# Designing a minibinder against a VLRF1 release factor domain-containing protein

The target is the Actinobacteria/chloroflexi VLRF1 release factor domain-containing protein from Candidatus Phosphoribacter hodrii.

Target sequence: MSHRLLEHPEAAVEAGDTVTTVRWDGGGARCEWFRADPLGLVLIRRGGYAVGLARGGVLQTSKAGRRHVQGRTAAGGWSQQRFARRRENQADALVEAVVGHVERILVKGEGGIPDGLVLGGDRALAAAVLADPRCRALRDLPRRELPDLPDPDARVLAEALRRGRSVWIVPVPQPS

Starting binder sequence: RIVPFKARRIGDEIVVDVDFEELDRLDPEDRAEERAEIAIVAIEAFEEDGDVSYLDLESELDDD

Structure prediction before any mutation:
């Protein structure tokens, strides 16, 4: 009848709380189970951000916004220094704004502290957000990182939610 | 019977949307087996196709 792959009685299973490893003749996989509900999402890039709280796969509260971040443009000498300082100030302002949303939605919100986080976008900016004292309650939460997302908006946030809730399966190489 | 799931490839990883409520109804030993079965089916579909876009596996362990 169906000779599905489900008939691998030789498969060796090593199950943990968050990682399951399966090995069989000719293959193997490592499965990452991320079971965080409520789930907090923090997506930040220089061009935009999105913060959300989800429960049962449904966004309960979210905030997304665009940030105009001036790119580098060639100019005369001291103008370049003022321009670089402006870029740094814009990034600091972005982080400050996102920390405010994170605190409102994920720390002090009626939804409570999430059980885990999805982080996406620029790693340095996300780290700066979580380093802020207002985000202290979030720092030790389990997290999942999505570095290759597009600039955040509501659509990207919904995609990050779907990916963050998914089981990630990584094939295990076969040396022999 | 396998808990229904959907799978898709993102980069070198397979991302599987699983019905966690159904999975959580299983006792721990059965749940571990089901998670293993899902992984096997998803990875072999990926190997065969090179691209796993959607699998609706209501196909079933044979009732024995």

All structures and binding outcomes described here come from computation, and none has been measured.

## 1. E37Y

E37Y is likely a wash for predicted binding. The substitution replaces an acid in the binder's second helix with a large aromatic ring. Neither the starting design nor the variant settles into a reliable position on the target, so there are no contacts to interpret. The starting design remains the parent, the best design so far and the basis for the next variant.

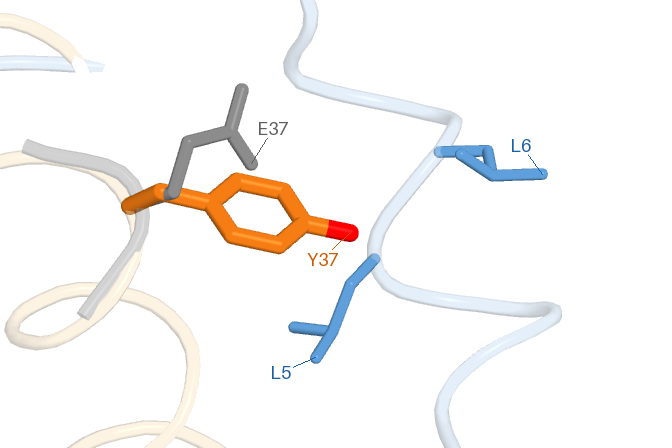
E37Y near target Leu5 and Leu6, with the old side chain in gray, the new one in orange and the target's residues in blue. In every panel, a dashed line is a polar contact in that particular model; the text counts only contacts that most of the models share.

## 2. D24E

For the D24E variant, the predicted affinity holds steady. This position in the binder's first helix keeps its negative charge and gains one methylene of reach. The placement of the binder is as uncertain afterward as before, and Asp24 stays.

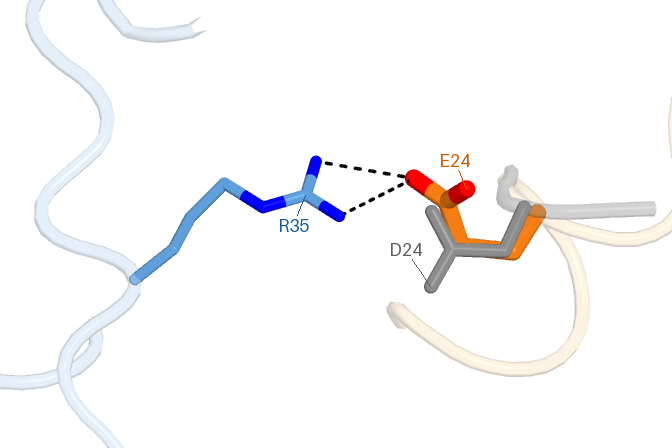
D24E beside target Arg35.

## 3. V41I

Were the binder to take on V41I, the expected result would be no real change in binding. Isoleucine is a slightly larger version of the branched, nonpolar valine it replaces in the second helix. The binding mode is still unresolved, and the parent is unchanged.

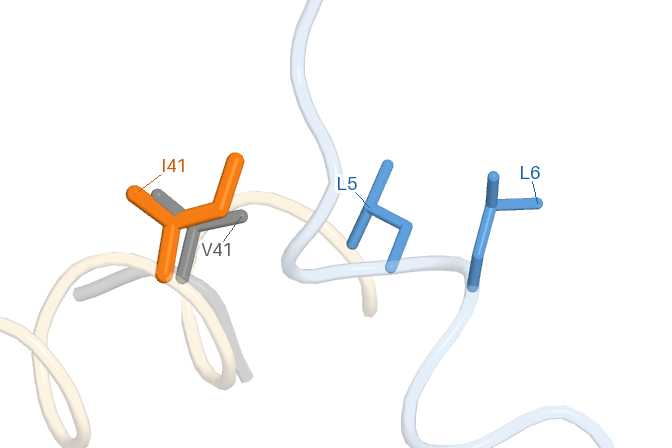
V41I with target Leu5 and Leu6.

## 4. D62S

The computed binding call for D62S is no change. The substitution removes a negative charge from the loop at the binder's C-terminal end. The parent has no dependable pose for comparison, and Ser62 makes no lasting contact with the target. It is not carried forward.

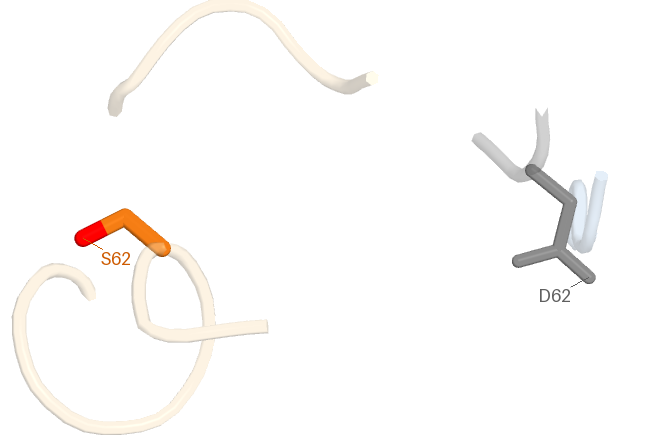
D62S with the old binder overlaid on the new pose, and no target residue near enough to draw.

## 5. F20H

The binder is changed by F20H, and predicted binding improves. With Phe20 in the first helix, the binder has no well-defined place on the target. With His20 it does: the imidazole rests against target Arg35 and forms a hydrogen bond with the backbone of target Arg165.

Histidine keeps a flat ring for packing while adding nitrogens that can donate or accept hydrogen bonds, which phenylalanine's side chain lacks. That directional interaction plausibly helps fix the binder in one orientation. This variant becomes the parent.

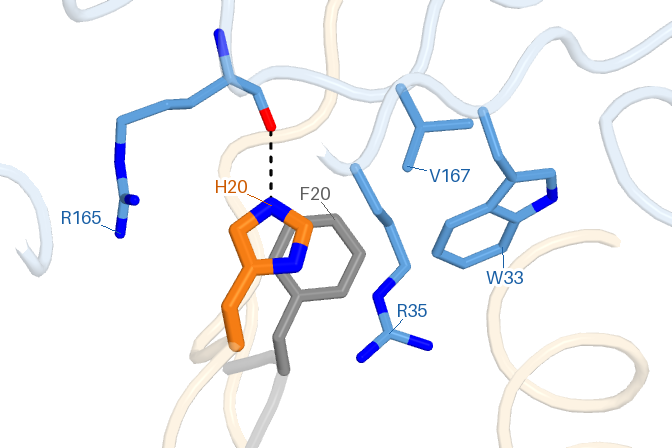
F20H among target Trp33, Arg35, Arg165 and Val167.

## 6. R8M

In the prediction, the R8M variant looks like a worse binder than the parent. Arg8, on the binder's first strand, forms a salt bridge with target Glu159 while lying close to the like-charged target Arg162. Methionine removes both the attraction and the repulsion, and only grazes Arg162.

The pose also moves. Binder Ala36 and Ile40 come to rest on target Val22 and Trp24, respectively, and binder Glu44 gains a hydrogen bond to target His8. Meanwhile binder Ile10 leaves target Arg163, and binder Val18 leaves target Trp33 and Val167. Losing the salt bridge may contribute, but its effect cannot be separated from the rearrangement. Arg8 is kept.

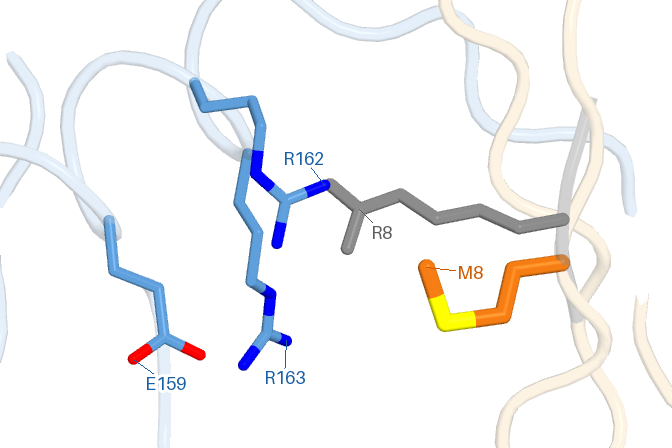
R8M near target Glu159, Arg162 and Arg163.

## 7. V15E

V15E is likely an improvement in predicted binding. Val15, on the binder's second strand, packs against target Trp168. Glutamate preserves that contact and adds a salt bridge to target Arg163. It seems well suited to a spot where an aromatic ring and a positive charge are neighbors, since it has a short nonpolar stem and an acidic tip.

The pose shifts here too, bringing binder Ala36, Ile40 and Ile43 onto target Val22, Trp24 and Pro171, respectively. The binder gives up Arg8's salt bridge to target Glu159, Ile10's packing on target Arg163 and Asp17's hydrogen bond to target Ser166. The Glu159 pairing is therefore dispensable, at least in this pose. The variant becomes the parent.

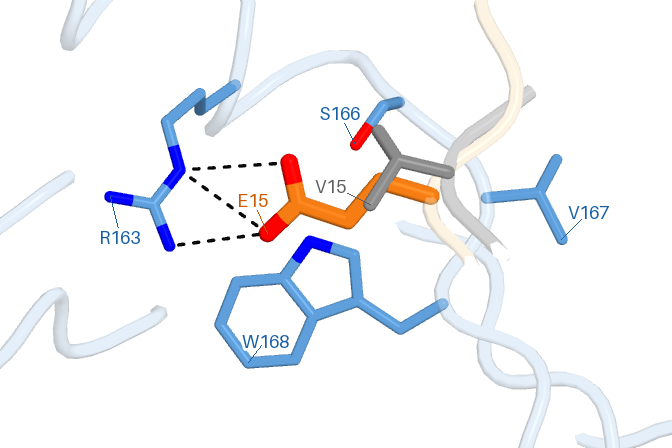
V15E with target Arg163, Ser166, Val167 and Trp168.

## 8. I43V

For the I43V variant, the modelled affinity improves. Ile43, in the binder's second helix, touches target Trp24, Ala29, Ile169 and Pro171. Valine, one carbon smaller, keeps only Trp24 and Pro171.

Lost packing does not by itself explain a gain. One possibility is that isoleucine slightly overfills this nonpolar site and valine lets the helix sit more comfortably. Val43 is carried forward.

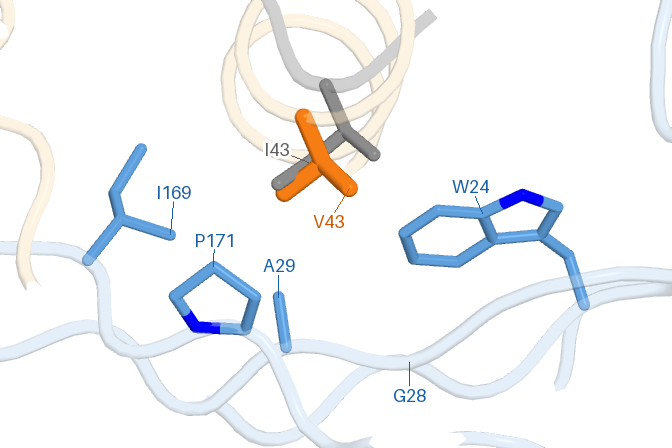
I43V among target Trp24, Gly28, Ala29, Ile169 and Pro171.

## 9. E37P

Were the binder to take on E37P, the predicted result would be a loss of binding. Binder Glu37 only brushes target Leu5, whereas proline packs against it. Elsewhere, binder Ala36 loses its contact with target Val13, and binder Arg35 moves away from the like-charged target Arg35.

Proline has no backbone NH to donate to a helical hydrogen bond, so it probably distorts the second helix at a cost greater than the new contact repays. The parent keeps Glu37.

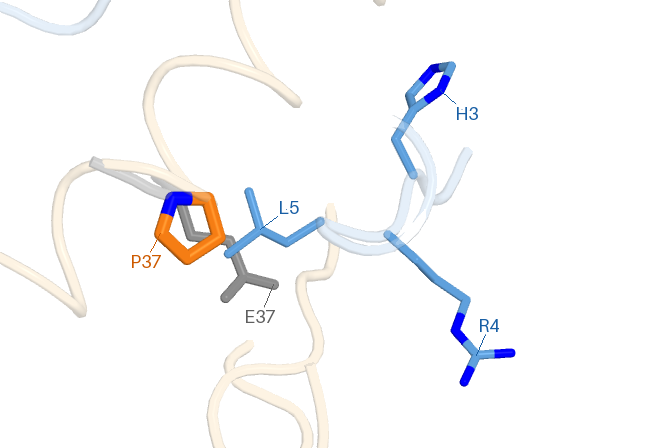
E37P beside target His3, Arg4 and Leu5.

## 10. E34I

The predicted binding call for E34I is no change. Glu34, in the binder's second helix, forms a salt bridge with target Arg4, while isoleucine finds no steady partner. Binder His20 gains packing on target Trp33, binder Ala36 loses target Val13, and binder Glu44 is no longer near the like-charged target Glu7.

Either the salt bridge is worth little, as is common for ion pairs exposed to water, or these small changes offset its loss. The substitution is not kept.

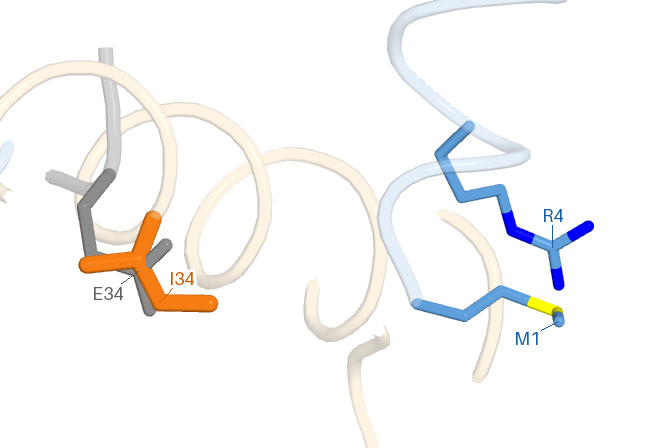
E34I near target Met1 and Arg4.

## 11. E47I

The binder is changed by E47I, and what follows is weaker predicted binding. Neither glutamate nor isoleucine at this position in the second helix holds a contact with the target. Binder His20 again picks up target Trp33, and binder Glu44 again separates from target Glu7, but both also happen with the neutral E34I.

The contacts thus do not explain the decline. The cause may lie within the binder, since a β-branched hydrophobic residue is generally less suited than glutamate to a helix surface. Glu47 stays.

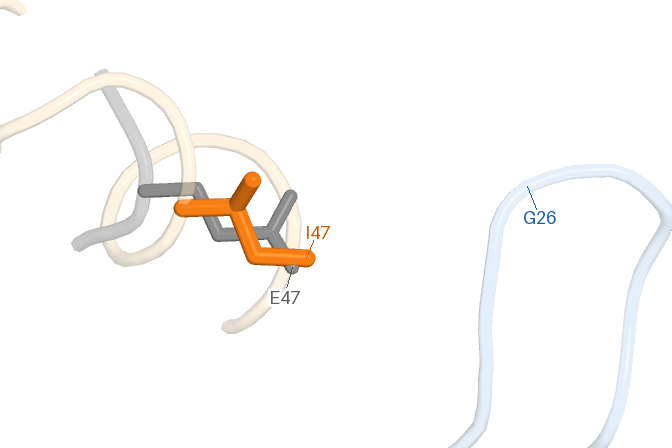
E47I with target Gly26.

## 12. I14Y

The I14Y variant is predicted to be a worse binder than the parent. Ile14, on the binder's second strand, makes a backbone-to-backbone hydrogen bond with target Ile169, as paired β-strands do. Tyrosine retains that bond and adds packing against target Ile169 and Pro171. Binder His20 also gains contact with target Trp33.

The added contacts give no direct reason for a loss. The large ring may crowd the junction, where binder Val43 already meets Pro171, or may support the strand less well than isoleucine does. The parent is unchanged.

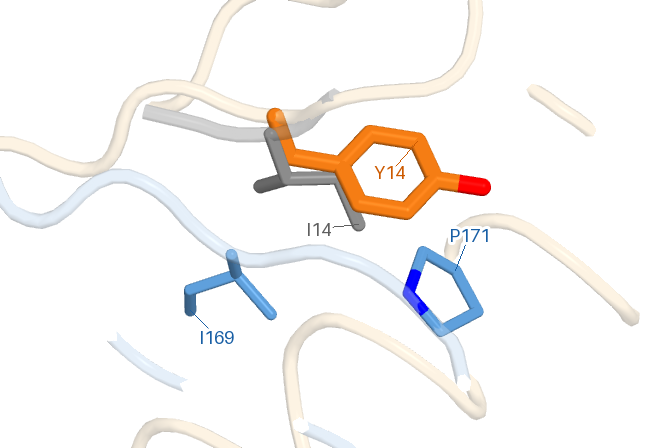
I14Y beside target Ile169 and Pro171.

## 13. E37L

E37L is likely a wash for modelled binding. The faint contact between binder Glu37 and target Leu5 gives way to a leucine with no persistent contact at all. The changes elsewhere match those of E34I: binder His20 gains target Trp33, binder Ala36 loses target Val13, and binder Glu44 leaves target Glu7.

Leucine fits readily into helices, so its neutral result supports the idea that proline's penalty here arises from the backbone and not from removing the charge. Glu37 is retained.

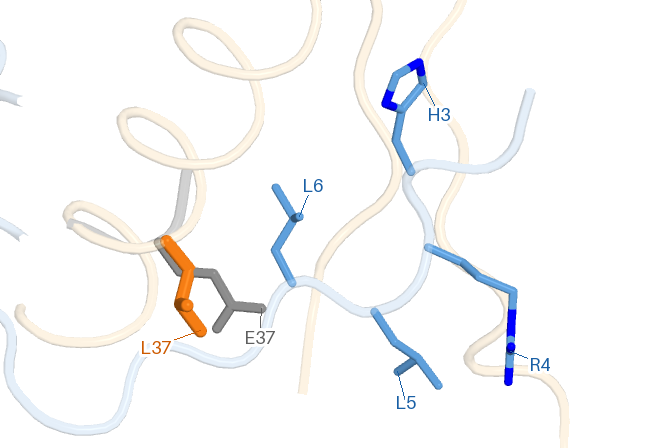
E37L near target His3, Arg4, Leu5 and Leu6.

## 14. V16Y

For the V16Y variant, the predicted affinity declines. Val16, on the binder's second strand, hydrogen-bonds backbone to backbone with target Val167 and packs on target Val167 and Ile169. Tyrosine keeps these same interactions.

The differences appear along the binder's second helix, where Glu33 and Ala36 reach target Leu5, Glu37 forms a hydrogen bond with target Ser2, and Glu44 moves away from target Glu7. None of this looks harmful. A reasonable inference is that the ring is too bulky for the space beside the paired strands and forces its surroundings to adjust. The substitution is dropped.

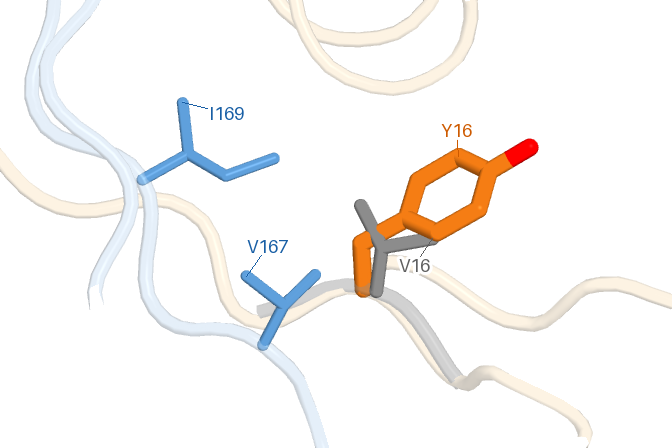
V16Y with target Val167 and Ile169.

## 15. I2A

Were the binder to take on I2A, the computed result would be essentially no change in binding. Ile2, at the start of the binder's first strand, has only a marginal contact with target Arg4, and alanine loses it. Binder Glu33 gains packing on target Leu5. Position 2 appears peripheral to the interface, and the parent keeps its isoleucine.

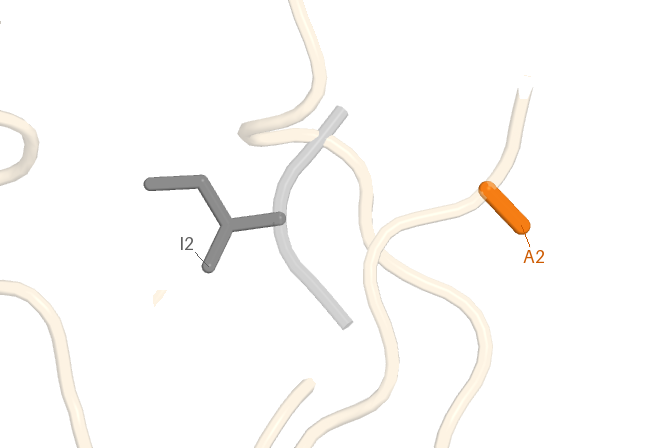
I2A with the old binder superimposed on the new pose, and no target residue close enough to show.

## 16. E13R

The predicted binding call for E13R is a gain. Glu13, on the binder's second strand, packs against target Val170. Arginine instead lies against target Trp168, although this brings its positive charge near target Arg163. Binder Glu44 also moves away from target Glu7, a change too common among neutral and weaker variants to take the credit.

Arginine's long stem and flat guanidinium group suit a tryptophan ring, and a cation–π interaction may outweigh the repulsion. Binder Glu15, already paired with target Arg163, could also soften that repulsion. This variant becomes the parent.

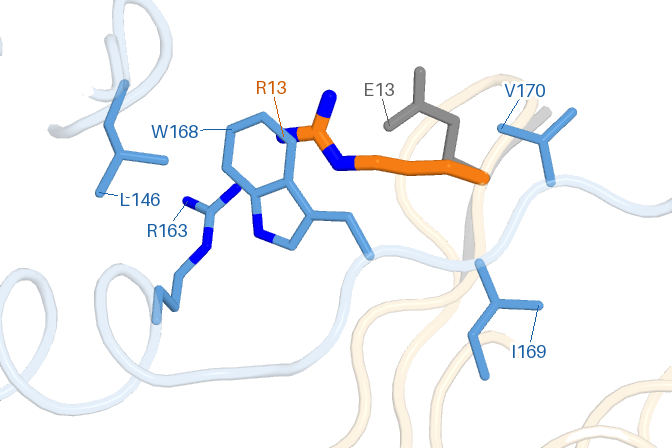
E13R among target Leu146, Arg163, Trp168, Ile169 and Val170.

## 17. I40L

The binder is changed by I40L, and the expected effect is impaired binding. Ile40, in the second helix, nestles among target Arg4, Leu5, His8, Val22 and Trp24. Leucine keeps the others but loses Val22, and binder Glu44 loses its hydrogen bond to target Trp24.

The two side chains are isomers, so the difference is one of shape. Moving the branch one carbon outward seems to spoil the fit and disturb the polar contact a helical turn away. Ile40 stays.

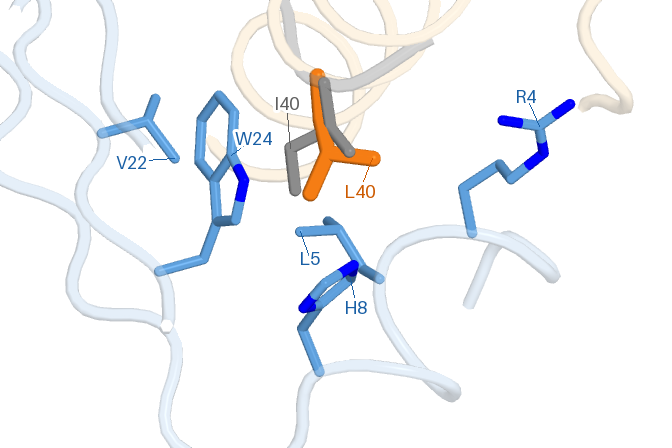
I40L surrounded by target Arg4, Leu5, His8, Val22 and Trp24.

## 18. V16A

The V16A variant is modelled as a better binder than the parent. Alanine preserves the backbone hydrogen bond to target Val167 while giving up valine's packing on target Ile169. Binder Arg8 gains packing against target Arg162, and binder Val18 loses contact with target Trp33.

At position 16, enlarging the side chain to tyrosine lowers predicted binding and shrinking it to alanine raises it, with the backbone bond intact throughout. This suggests that space is tight and that a small residue lets the strands pair more easily. Ala16 is carried forward.

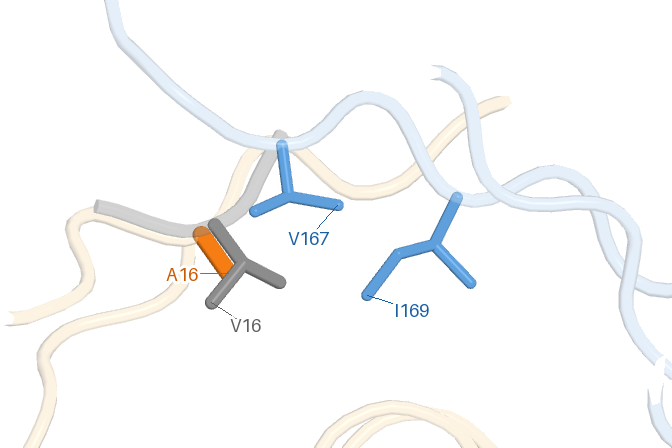
V16A beside target Val167 and Ile169.

## The best design

The best design combines F20H, V15E, I43V, E13R and V16A. It is predicted to bind far better than the starting design, and its interface is modelled with confidence.

Final binder sequence: RIVPFKARRIGDRIEADVDHEELDRLDPEDRAEERAEIAIVAVEAFEEDGDVSYLDLESELDDD

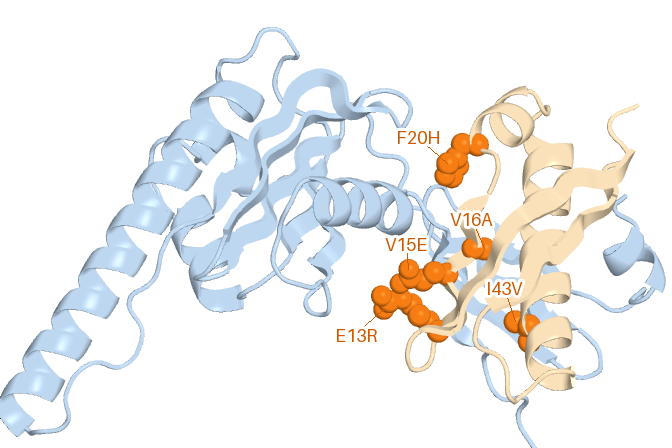
The final complex, with the target in pale blue, the binder in pale orange and the side chains that differ from the start as orange spheres.

## What the predictions favor for this target

The predictions favor a binder strand paired with the target's, with the backbones of binder Ile14 and Ala16 bonded to target Ile169 and Val167. Position 14 does better with isoleucine than tyrosine, and position 16 does best with a small residue. On the strand's other face, long charged side chains are favored: Arg13 and Glu15 both lie on target Trp168, and Glu15 pairs with target Arg163. Binder Asp17 forms a salt bridge with target Arg162, though it is not tested by substitution. Nearby, Arg8 is preferred to methionine.

In the binder's first helix, position 20 favors a ring that can hydrogen-bond. His20 packs on target Trp33 and Arg35 and bonds to the backbone of target Arg165, while binder Asp24 pairs with target Arg35.

The second helix needs compact, well-fitted nonpolar residues. Ala36 meets target Leu5, Val13 and Val22, Ile40 fills the site around target Val22 and Trp24, and Val43 rests on target Trp24 and Pro171. Binder Glu44 borders this patch with a salt bridge to target Arg4 and hydrogen bonds to target His8 and Trp24.

The models disfavor tyrosine at binder positions 14 and 16, proline at 37, leucine at 40, and isoleucine at 43 and 47. Positions 2 and 34 tolerate the changes tried. Overall, the predictions reward close fit and well-placed polar groups more than added hydrophobic bulk.